The binder covered a largely hydrophobic surface of a TIR domain-containing protein from Pocilloporidae, where a helix lies beside several strands, with charged side chains around the rim. The target sequence may represent just one domain of the protein.

Target sequence: MQYILFLYAESDKDEAEALKDYLQGKLRSFAELRNVGDAIAGEQEFTWELRRSHCVVLIVSRLSSSLIQNKRQEVEDEFVTFDGKVVHDEFKENKELLERLIIVSFTERNRNDWIPDGFDERKIFCLKAGV

Starting binder, 86 residues: MELEKAKELWDRLMEEENSDKKLDLLYEFAKKLSPEEKEKFTIYAFEKISNKKESDPKSLRLLADIILIFFGQDIKEGKEEFKIEN

Predicted complex (target, then binder):
């Protein structure tokens, strides 16, 4: 079974889940799309699930970027949806995992958005409303 | 889109081993194909990848790229009114 893991902050949940549901419909039974809650519901560690995922979709936003950059002063605990330090360290240290990363933004790109160094900008999908 | 056109585009995509040039091809296809052709090509790609013996992260990534490049703005805007027919 192939897995796609969706990483998103609470502020992006509605749009991220809509994208996830759409992709799941297109992929049918070919892959399983999971958010963090689904991925770790079986008492599995987040790091393990991140490394086992065949593809990772990161919804980049101010909040998710703050989580990844470890700016906890700007993020209240109740809005923490994934361990940002794990994400940061894994994509910095693991080239194979980085190759499986897809970045999606639902807003205009911001200079404070976390993008891995040297990441191909054509692999960043800006799905903003209205042109 | 006729099956032979979808096969021809798929073969061109698969012959390109450079990932940057693969992406260039997908964006070129997105500019030239009609919405109906995009849907039919995506279904064709599905069938080609699903017939593989083993799970392949690169194939799953390629499918995700195709969907996001071809349909990403429609998904965001809630304009995903095309149907996948059996």
């Amino acid at each position: 079974m192939q897995y796609i893991l969706f990483l998103y902050a609470e502020s992006d949940k509605d749009e991220a889940e809509a994208l996830k549901d759409y992709l799941q419909g297109k992929l049918r039974s070919f892959a399983e799309l999971r958010n963090v809650g689904d991925a770790i519901a079986g008492e599995q560690e987040f790091t393990w699930e991140l490394r086992r995922s065949h593809c990772v979709v990161l919804i980049v936003s101010r909040l998710s970027s703050s989580l990844i950059q470890n700016k906890r002063q700007e993020v209240e605990d109740e809005f923490v949806t994934f361990d940002g330090k794990v994400v940061h360290d894994e994509f910095k240290e693991n080239k194979e995992l980085l190759e499986r990363l897809i970045i999606v933004s639902f807003t205009e790109r911001n200079r404070n958005d976390w993008i891995p160094d040297g990441f191909d900008e054509r692999k960043i999908f800006c799905l903003k409303a209205g042109v | 889109m006729e099956l032979e056109k979808a096969k021809e585009l798929w073969d061109r995509l698969m012959e390109e081993e450079n990932s940057d040039k693969k992406l260039d091809l997908l964006y070129e296809f997105a500019k030239k194909l009609s919405p109906e052709e995009k849907e039919k090509f995506t279904i064709y790609a599905f069938e080609k990848i699903s017939n593989k013996k083993e799970s392949d992260p690169k194939s799953l990534r390629l499918l995700a790229d195709i969907i996001l490049i071809f349909f990403g703005q429609d998904i965001k805007e809630g304009k995903e009114e095309f149907k996948i027919e059996n």

Nothing here was measured: all structures and effects on binding are predictions. Each variant mutated the best design so far and was compared with it, and only improvements were carried forward.

## Variant 1

The combination p.Glu39Met/p.Phe46Gln/p.Leu63Trp/p.Ile67Phe gave a much poorer predicted binder. Binder Phe46, Leu63 and Ile67 had all lain against target Leu27, while Glu39 had no steady contact. The variant could not be placed reliably, perhaps because that hydrophobic cluster lost one member while the others grew bulkier.

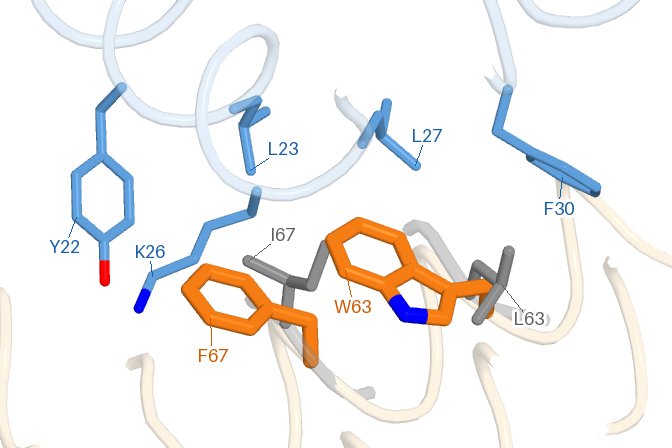
Mutations p.Ile67Phe/p.Leu63Trp near target Tyr22, Leu23, Lys26, Leu27 and Phe30, with old side chains gray, new ones orange and target residues blue. Here and below, any dashes link polar atoms that lie close in one sampled model; some don't hold up in repeat predictions, and the text doesn't count them.

## Variant 2

With p.Ser50Arg/p.Ser55Ile/p.Gly72Pro, affinity was expected to rise greatly, and this became the best design so far. In a binder loop, Ile55 kept serine's contact with target Gln2, added a backbone hydrogen bond to it and reached Phe30. Binder Arg50 still touched target Phe30, and Pro72 only grazed Leu127. Better cover of the aromatic ring may have helped, though no mutation was isolated.

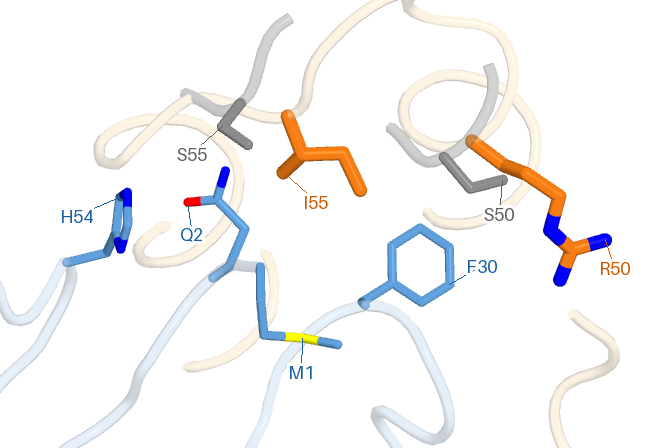
Mutations p.Ser55Ile/p.Ser50Arg with target Gln2, Phe30 and His54.

## Variant 3

The pair p.Ile55Val/p.Phe71His was expected to reduce affinity sharply. Binder Ile55 had engaged target Gln2 and Phe30, whereas Phe71 merely brushed Tyr22. No dependable complex emerged, leaving the responsible mutation unclear.

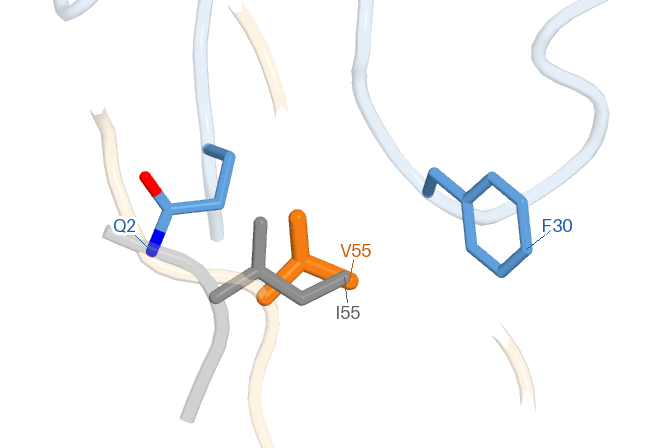
Mutation p.Ile55Val beside target Gln2 and Phe30.

## Variant 4

On its own, p.Pro57Asp made a far poorer predicted binder. The proline, in the binder's fourth helix, had rested on target His54. The aspartate variant's position on the target was uncertain, which that contact alone did not explain.

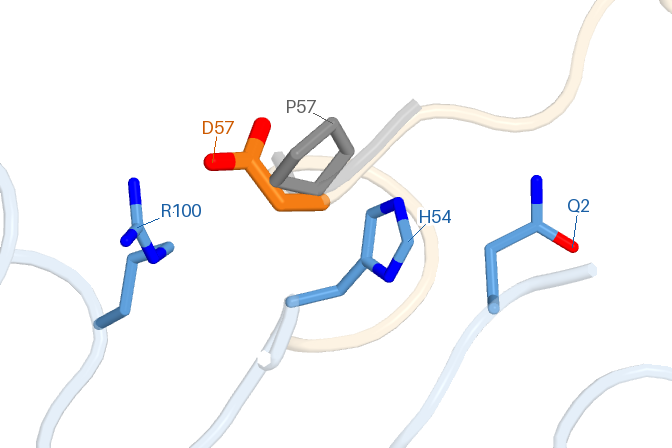
Mutation p.Pro57Asp near target Gln2, His54 and Arg100.

## Variant 5

A large drop in affinity was predicted for p.Leu60Ile/p.Leu68Phe/p.Glu80Val/p.Ile84Asp. Binder residue 60 traded target Ala31 for Gln2, and Phe68 gained Leu19, Leu23 and Val104. In the binder's tail, however, Val80 and Asp84 made no lasting contact, and Phe82 left target Lys26. Loosening the tail may have outweighed the added hydrophobic packing.

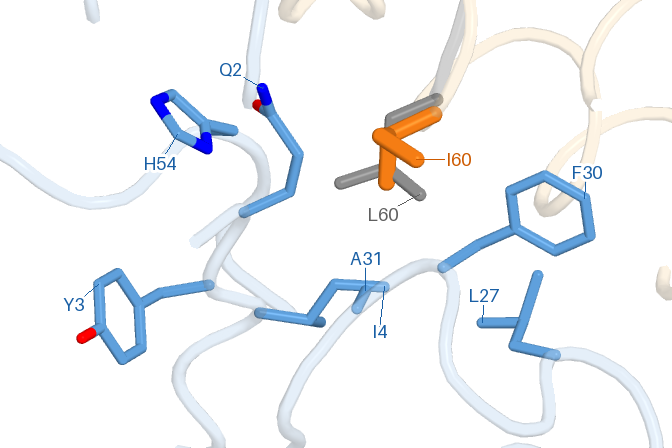
Mutation p.Leu60Ile among target Gln2, Ile4, Phe30 and Ala31.

## Variant 6

The set p.Lys58Glu/p.Ile67Val/p.Lys76Ala/p.Asn86Gln was a much poorer predicted binder, with no trustworthy binding arrangement. Binder Ile67 had met target Leu23, Lys26 and Leu27, and Lys76 had met Leu127 and Lys128; the other positions contributed little contact. Shortening both side chains plausibly removed useful packing.

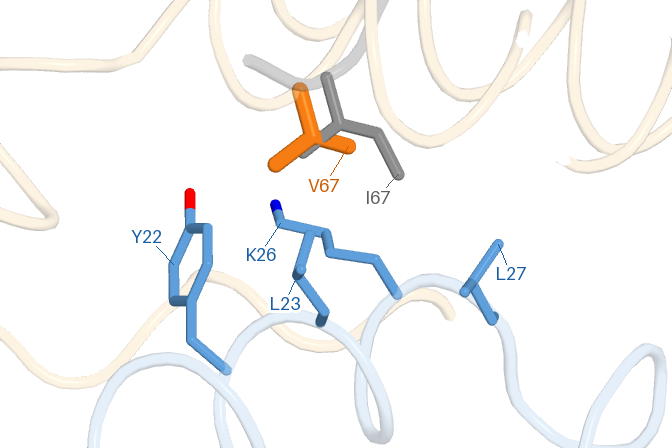
Mutation p.Ile67Val facing target Tyr22, Leu23, Lys26 and Leu27.

## Variant 7

The single mutation p.Glu80Asp was expected to enhance affinity and was kept. Glutamate in the binder's tail had only skimmed target Tyr22, Gly25 and Lys26. Aspartate settled against Tyr22 and formed a salt bridge with Lys26, suggesting that the shorter side chain placed the same charge better.

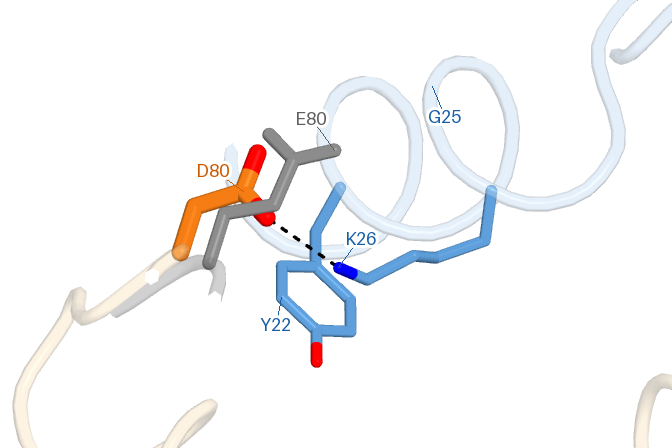
Mutation p.Glu80Asp with target Tyr22, Gly25 and Lys26.

## Variant 8

Introducing p.Arg50Thr/p.Asp56Ser/p.Asp80Phe/p.Ile84Leu greatly reduced expected affinity. Binder Arg50 had touched target Phe30, Asp56 had grazed Gln2, and Ile84 had engaged Lys26 and Arg28. The new complex was too uncertain to interpret, but phenylalanine could not have preserved binder Asp80's salt bridge to target Lys26.

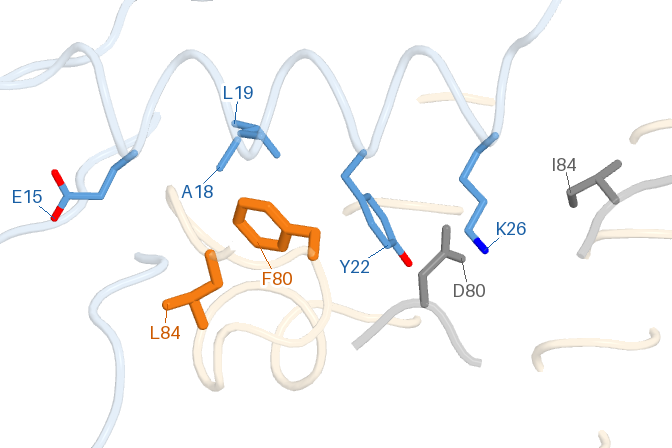
Mutations p.Asp80Phe/p.Ile84Leu, laid onto the earlier design's pose, with target Glu15, Leu19, Tyr22 and Lys26.

## Variant 9

Predicted affinity fell steeply with p.Asp74Asn. Both side chains, in the binder's fourth helix, made only glancing contact with target Tyr22, and binder Ile75 even gained target Leu127. The contacts did not account for the cost of removing this charge.

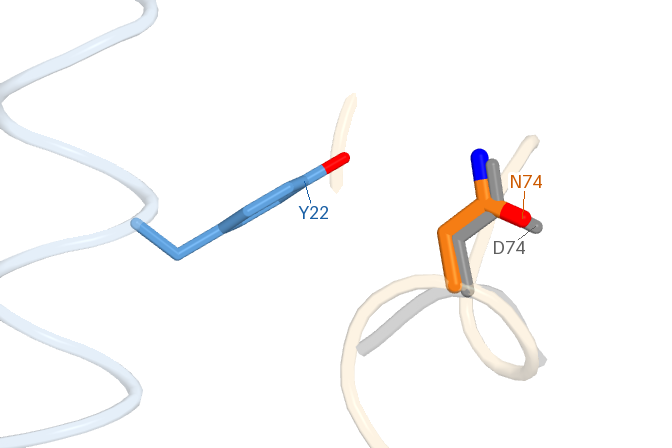
Mutation p.Asp74Asn beside target Tyr22.

## Variant 10

The variant p.Tyr27Phe/p.Leu63Phe/p.Phe71Met/p.Lys76Glu was a far poorer predicted binder and lacked a well-defined placement. Binder Tyr27 had hydrogen-bonded to the backbone of target Arg122, which requires the hydroxyl that phenylalanine lacks. Enlarging binder Leu63 beside target Leu27 and Phe30, or reversing Lys76's charge, might also have hurt.

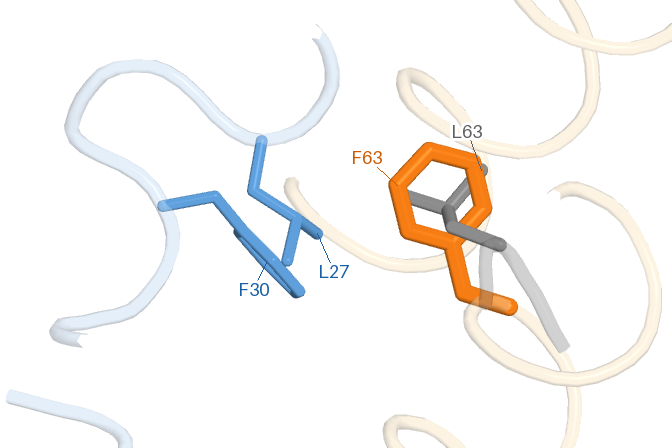
Mutation p.Leu63Phe near target Leu27 and Phe30.

## Variant 11

Together, p.Ile67Asn/p.Lys76Ala were expected to reduce affinity severely, and no convincing complex was obtained. Binder Ile67 had nestled among target Tyr22, Leu23, Lys26 and Leu27, a greasy setting probably unsuited to an amide. As in variant 6, though, binder Lys76 was shortened too, so the effects could not be separated.

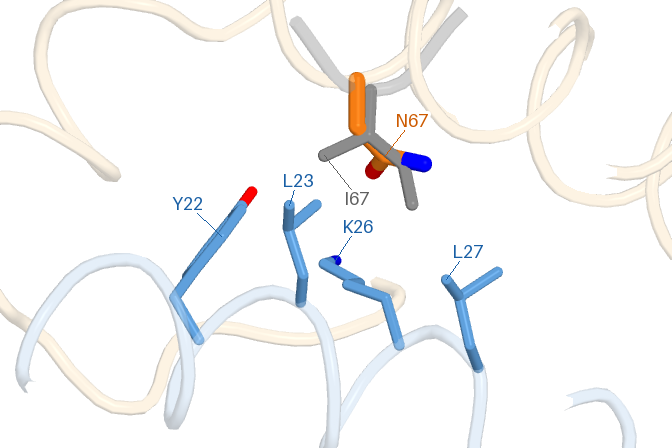
Mutation p.Ile67Asn among target Tyr22, Leu23, Lys26 and Leu27.

## Variant 12

A much poorer predicted binder resulted from p.Leu60Phe/p.Phe71Ile. Binder Leu60 had fitted between target Gln2, Ile4, Leu27 and Ala31, while Phe71 lightly touched Tyr22. The variant's orientation was unresolved; a rigid ring at position 60 may have fitted badly.

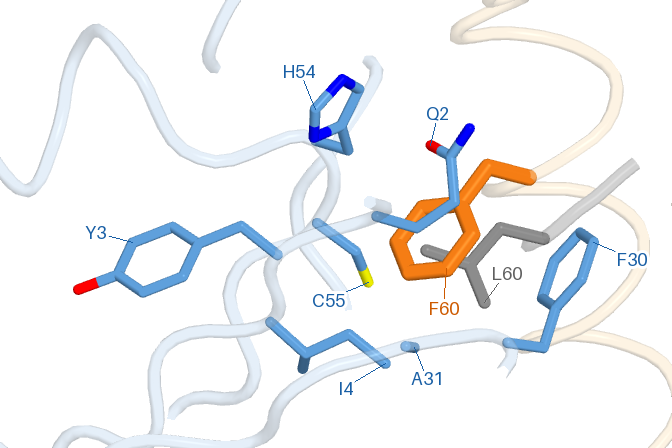
Mutation p.Leu60Phe with target Gln2, Ile4, Phe30 and Ala31.

## Variant 13

The pair p.Pro57Asp/p.Asp65Met gave a better predicted binder and was carried forward. Binder Asp65 had scarcely reached target Ile102 and Phe125, whereas methionine lay against both and Lys123. Binder Asp57 retained target His54 and gained a backbone hydrogen bond to Gln2. Since p.Pro57Asp alone had fared badly, matching methionine to this hydrophobic patch probably drove the gain, although the background now also included Asp80.

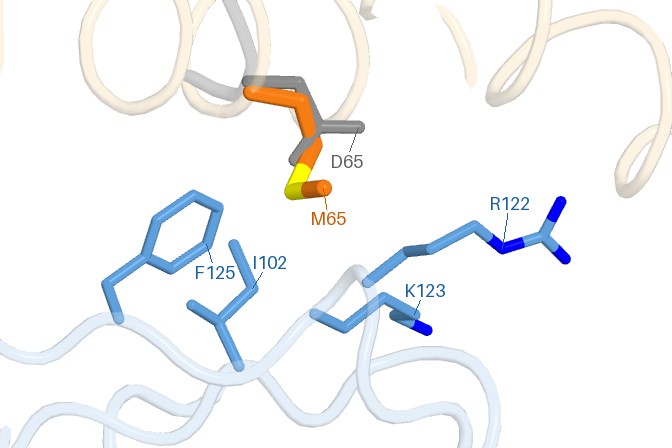
Mutation p.Asp65Met with target Ile102, Lys123 and Phe125.

## Variant 14

Expected affinity dropped greatly with p.Asp57His/p.Leu63Val/p.Leu68Tyr, which could not be positioned with confidence. Binder Asp57 had engaged target Gln2 and His54, Leu63 had covered Leu27 and Phe30, and Leu68 had covered Ile102 and Phe125. Valine may have been too short, or tyrosine too large and polar.

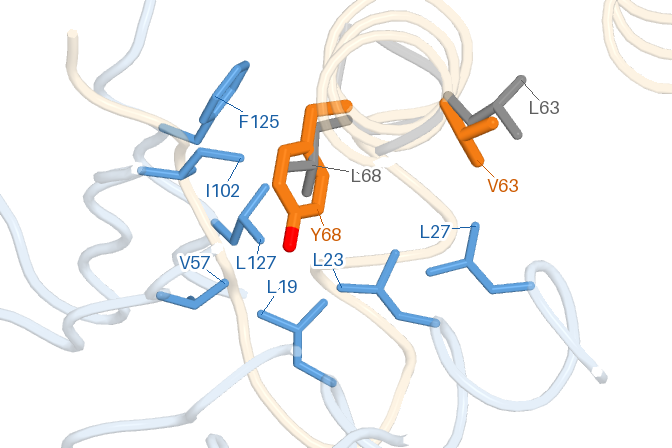
Mutations p.Leu68Tyr/p.Leu63Val, laid onto the earlier design's pose, with target Leu23, Leu27, Ile102 and Phe125.

## Variant 15

The combination p.Phe46Met/p.Leu60Met/p.Met65Leu/p.Lys76Tyr was a far poorer predicted binder. The binder shifted, and its residues 46 and 60 both left target Leu27, although Met60 reached Phe30 and His54. Binder Leu65 kept methionine's partners, while Tyr76 lost target Leu127 but gained a backbone hydrogen bond with Lys128. Poorer packing around target Leu27 was one possible cause.

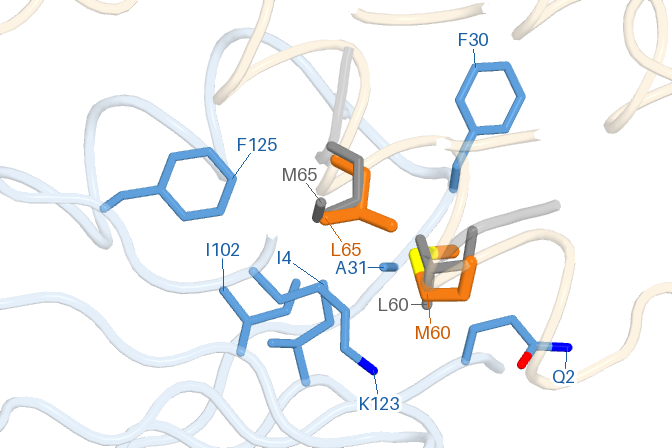
Mutations p.Leu60Met/p.Met65Leu with target Ile4, Phe30, Ile102 and Phe125.

## Variant 16

The mutations p.Leu23Phe/p.Phe46Tyr were expected to reduce affinity greatly. Binder Tyr46 kept target Phe30 but lost Lys26 and Leu27. Binder residue 23 moved from target Arg122 toward Phe125, and binder Asp20 and Asp24 lost their salt bridges to Arg122. A new bridge from binder Asp20 to target Lys123 apparently did not compensate.

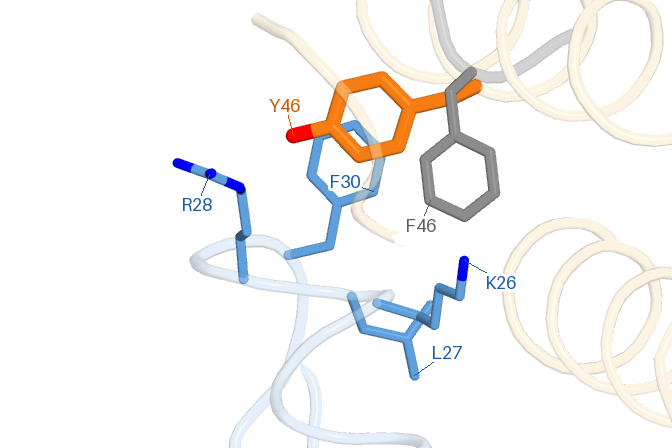
Mutation p.Phe46Tyr near target Lys26, Leu27 and Phe30.

## Variant 17

The set p.Asp20Asn/p.Ile55Val/p.Ala64Ile/p.Pro72Ala was expected to enhance affinity and became the best design so far. Binder Asn20 exchanged a salt bridge with target Arg122 for a hydrogen bond and removed a like charge near Asp120. Binder Ile64 reached target Ile4, Cys55 and Ile102, where alanine had hardly made contact. Binder Val55 kept target Phe30 but lost the bond to Gln2, and Ala72 remained peripheral. Less repulsion and fuller packing could both have contributed.

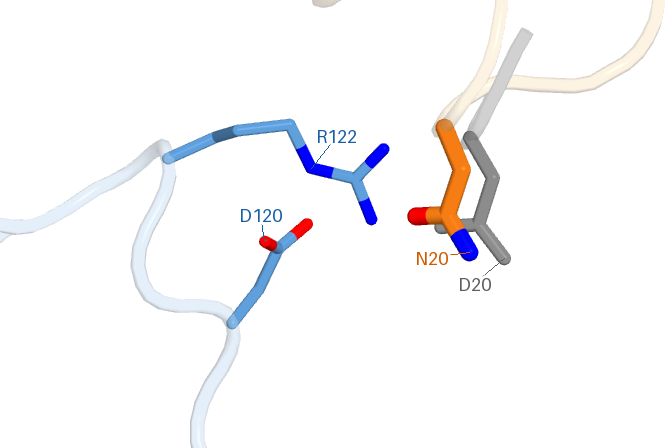
Mutation p.Asp20Asn with target Asp120 and Arg122.

## Variant 18

The substitution p.Arg61Lys made a poorer predicted binder. Binder Arg61 had hydrogen-bonded to the backbones of target His54 and Glu99 and lain against Cys55 and Arg100. Lysine kept the Glu99 bond, lost His54 and approached the like-charged Lys123. Arginine's broader head group probably spanned this site better.

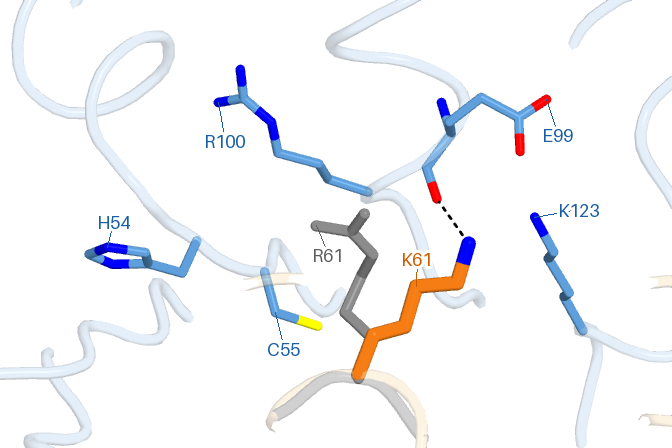
Mutation p.Arg61Lys among target His54, Glu99, Arg100 and Lys123.

## The final design and the target's preferences

Variant 17 was the best overall, a far better predicted binder than the start, with a confidently modelled interface. It carried p.Asp20Asn/p.Ser50Arg/p.Ser55Val/p.Pro57Asp/p.Ala64Ile/p.Asp65Met/p.Gly72Ala/p.Glu80Asp.

Final binder: MELEKAKELWDRLMEEENSNKKLDLLYEFAKKLSPEEKEKFTIYAFEKIRNKKEVDDKSLRLLIMIILIFFAQDIKEGKDEFKIEN

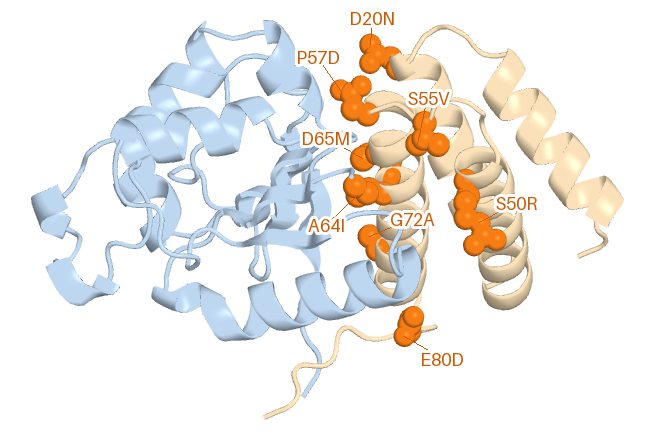
The final complex, with the target pale blue, the binder pale orange and side chains that differ from the start as orange spheres.

The predictions favored a nonaromatic hydrophobic face on the binder's fourth helix. Its Leu60, Leu63, Ile64, Met65, Ile67 and Leu68 covered target Ile4, Leu23, Leu27, Phe30, Ile102 and Phe125, while binder Phe46 and Val55 helped enclose Phe30. At the rim, they favored polar or acidic partners for target Arg122, supplied by binder Asn20, Asp24 and Tyr27. Single mutations supported arginine at binder position 61 and aspartate at 74 and 80, though neither aspartate was a main contact in the final complex.

The predictions argued against aromatic rings at binder positions 60, 63, 67 and 68, shrinking Ile67, and replacing Phe46 or Lys76, although these changes were only tested in combination. Aspartate at binder position 57 was favored only when accompanied by Met65.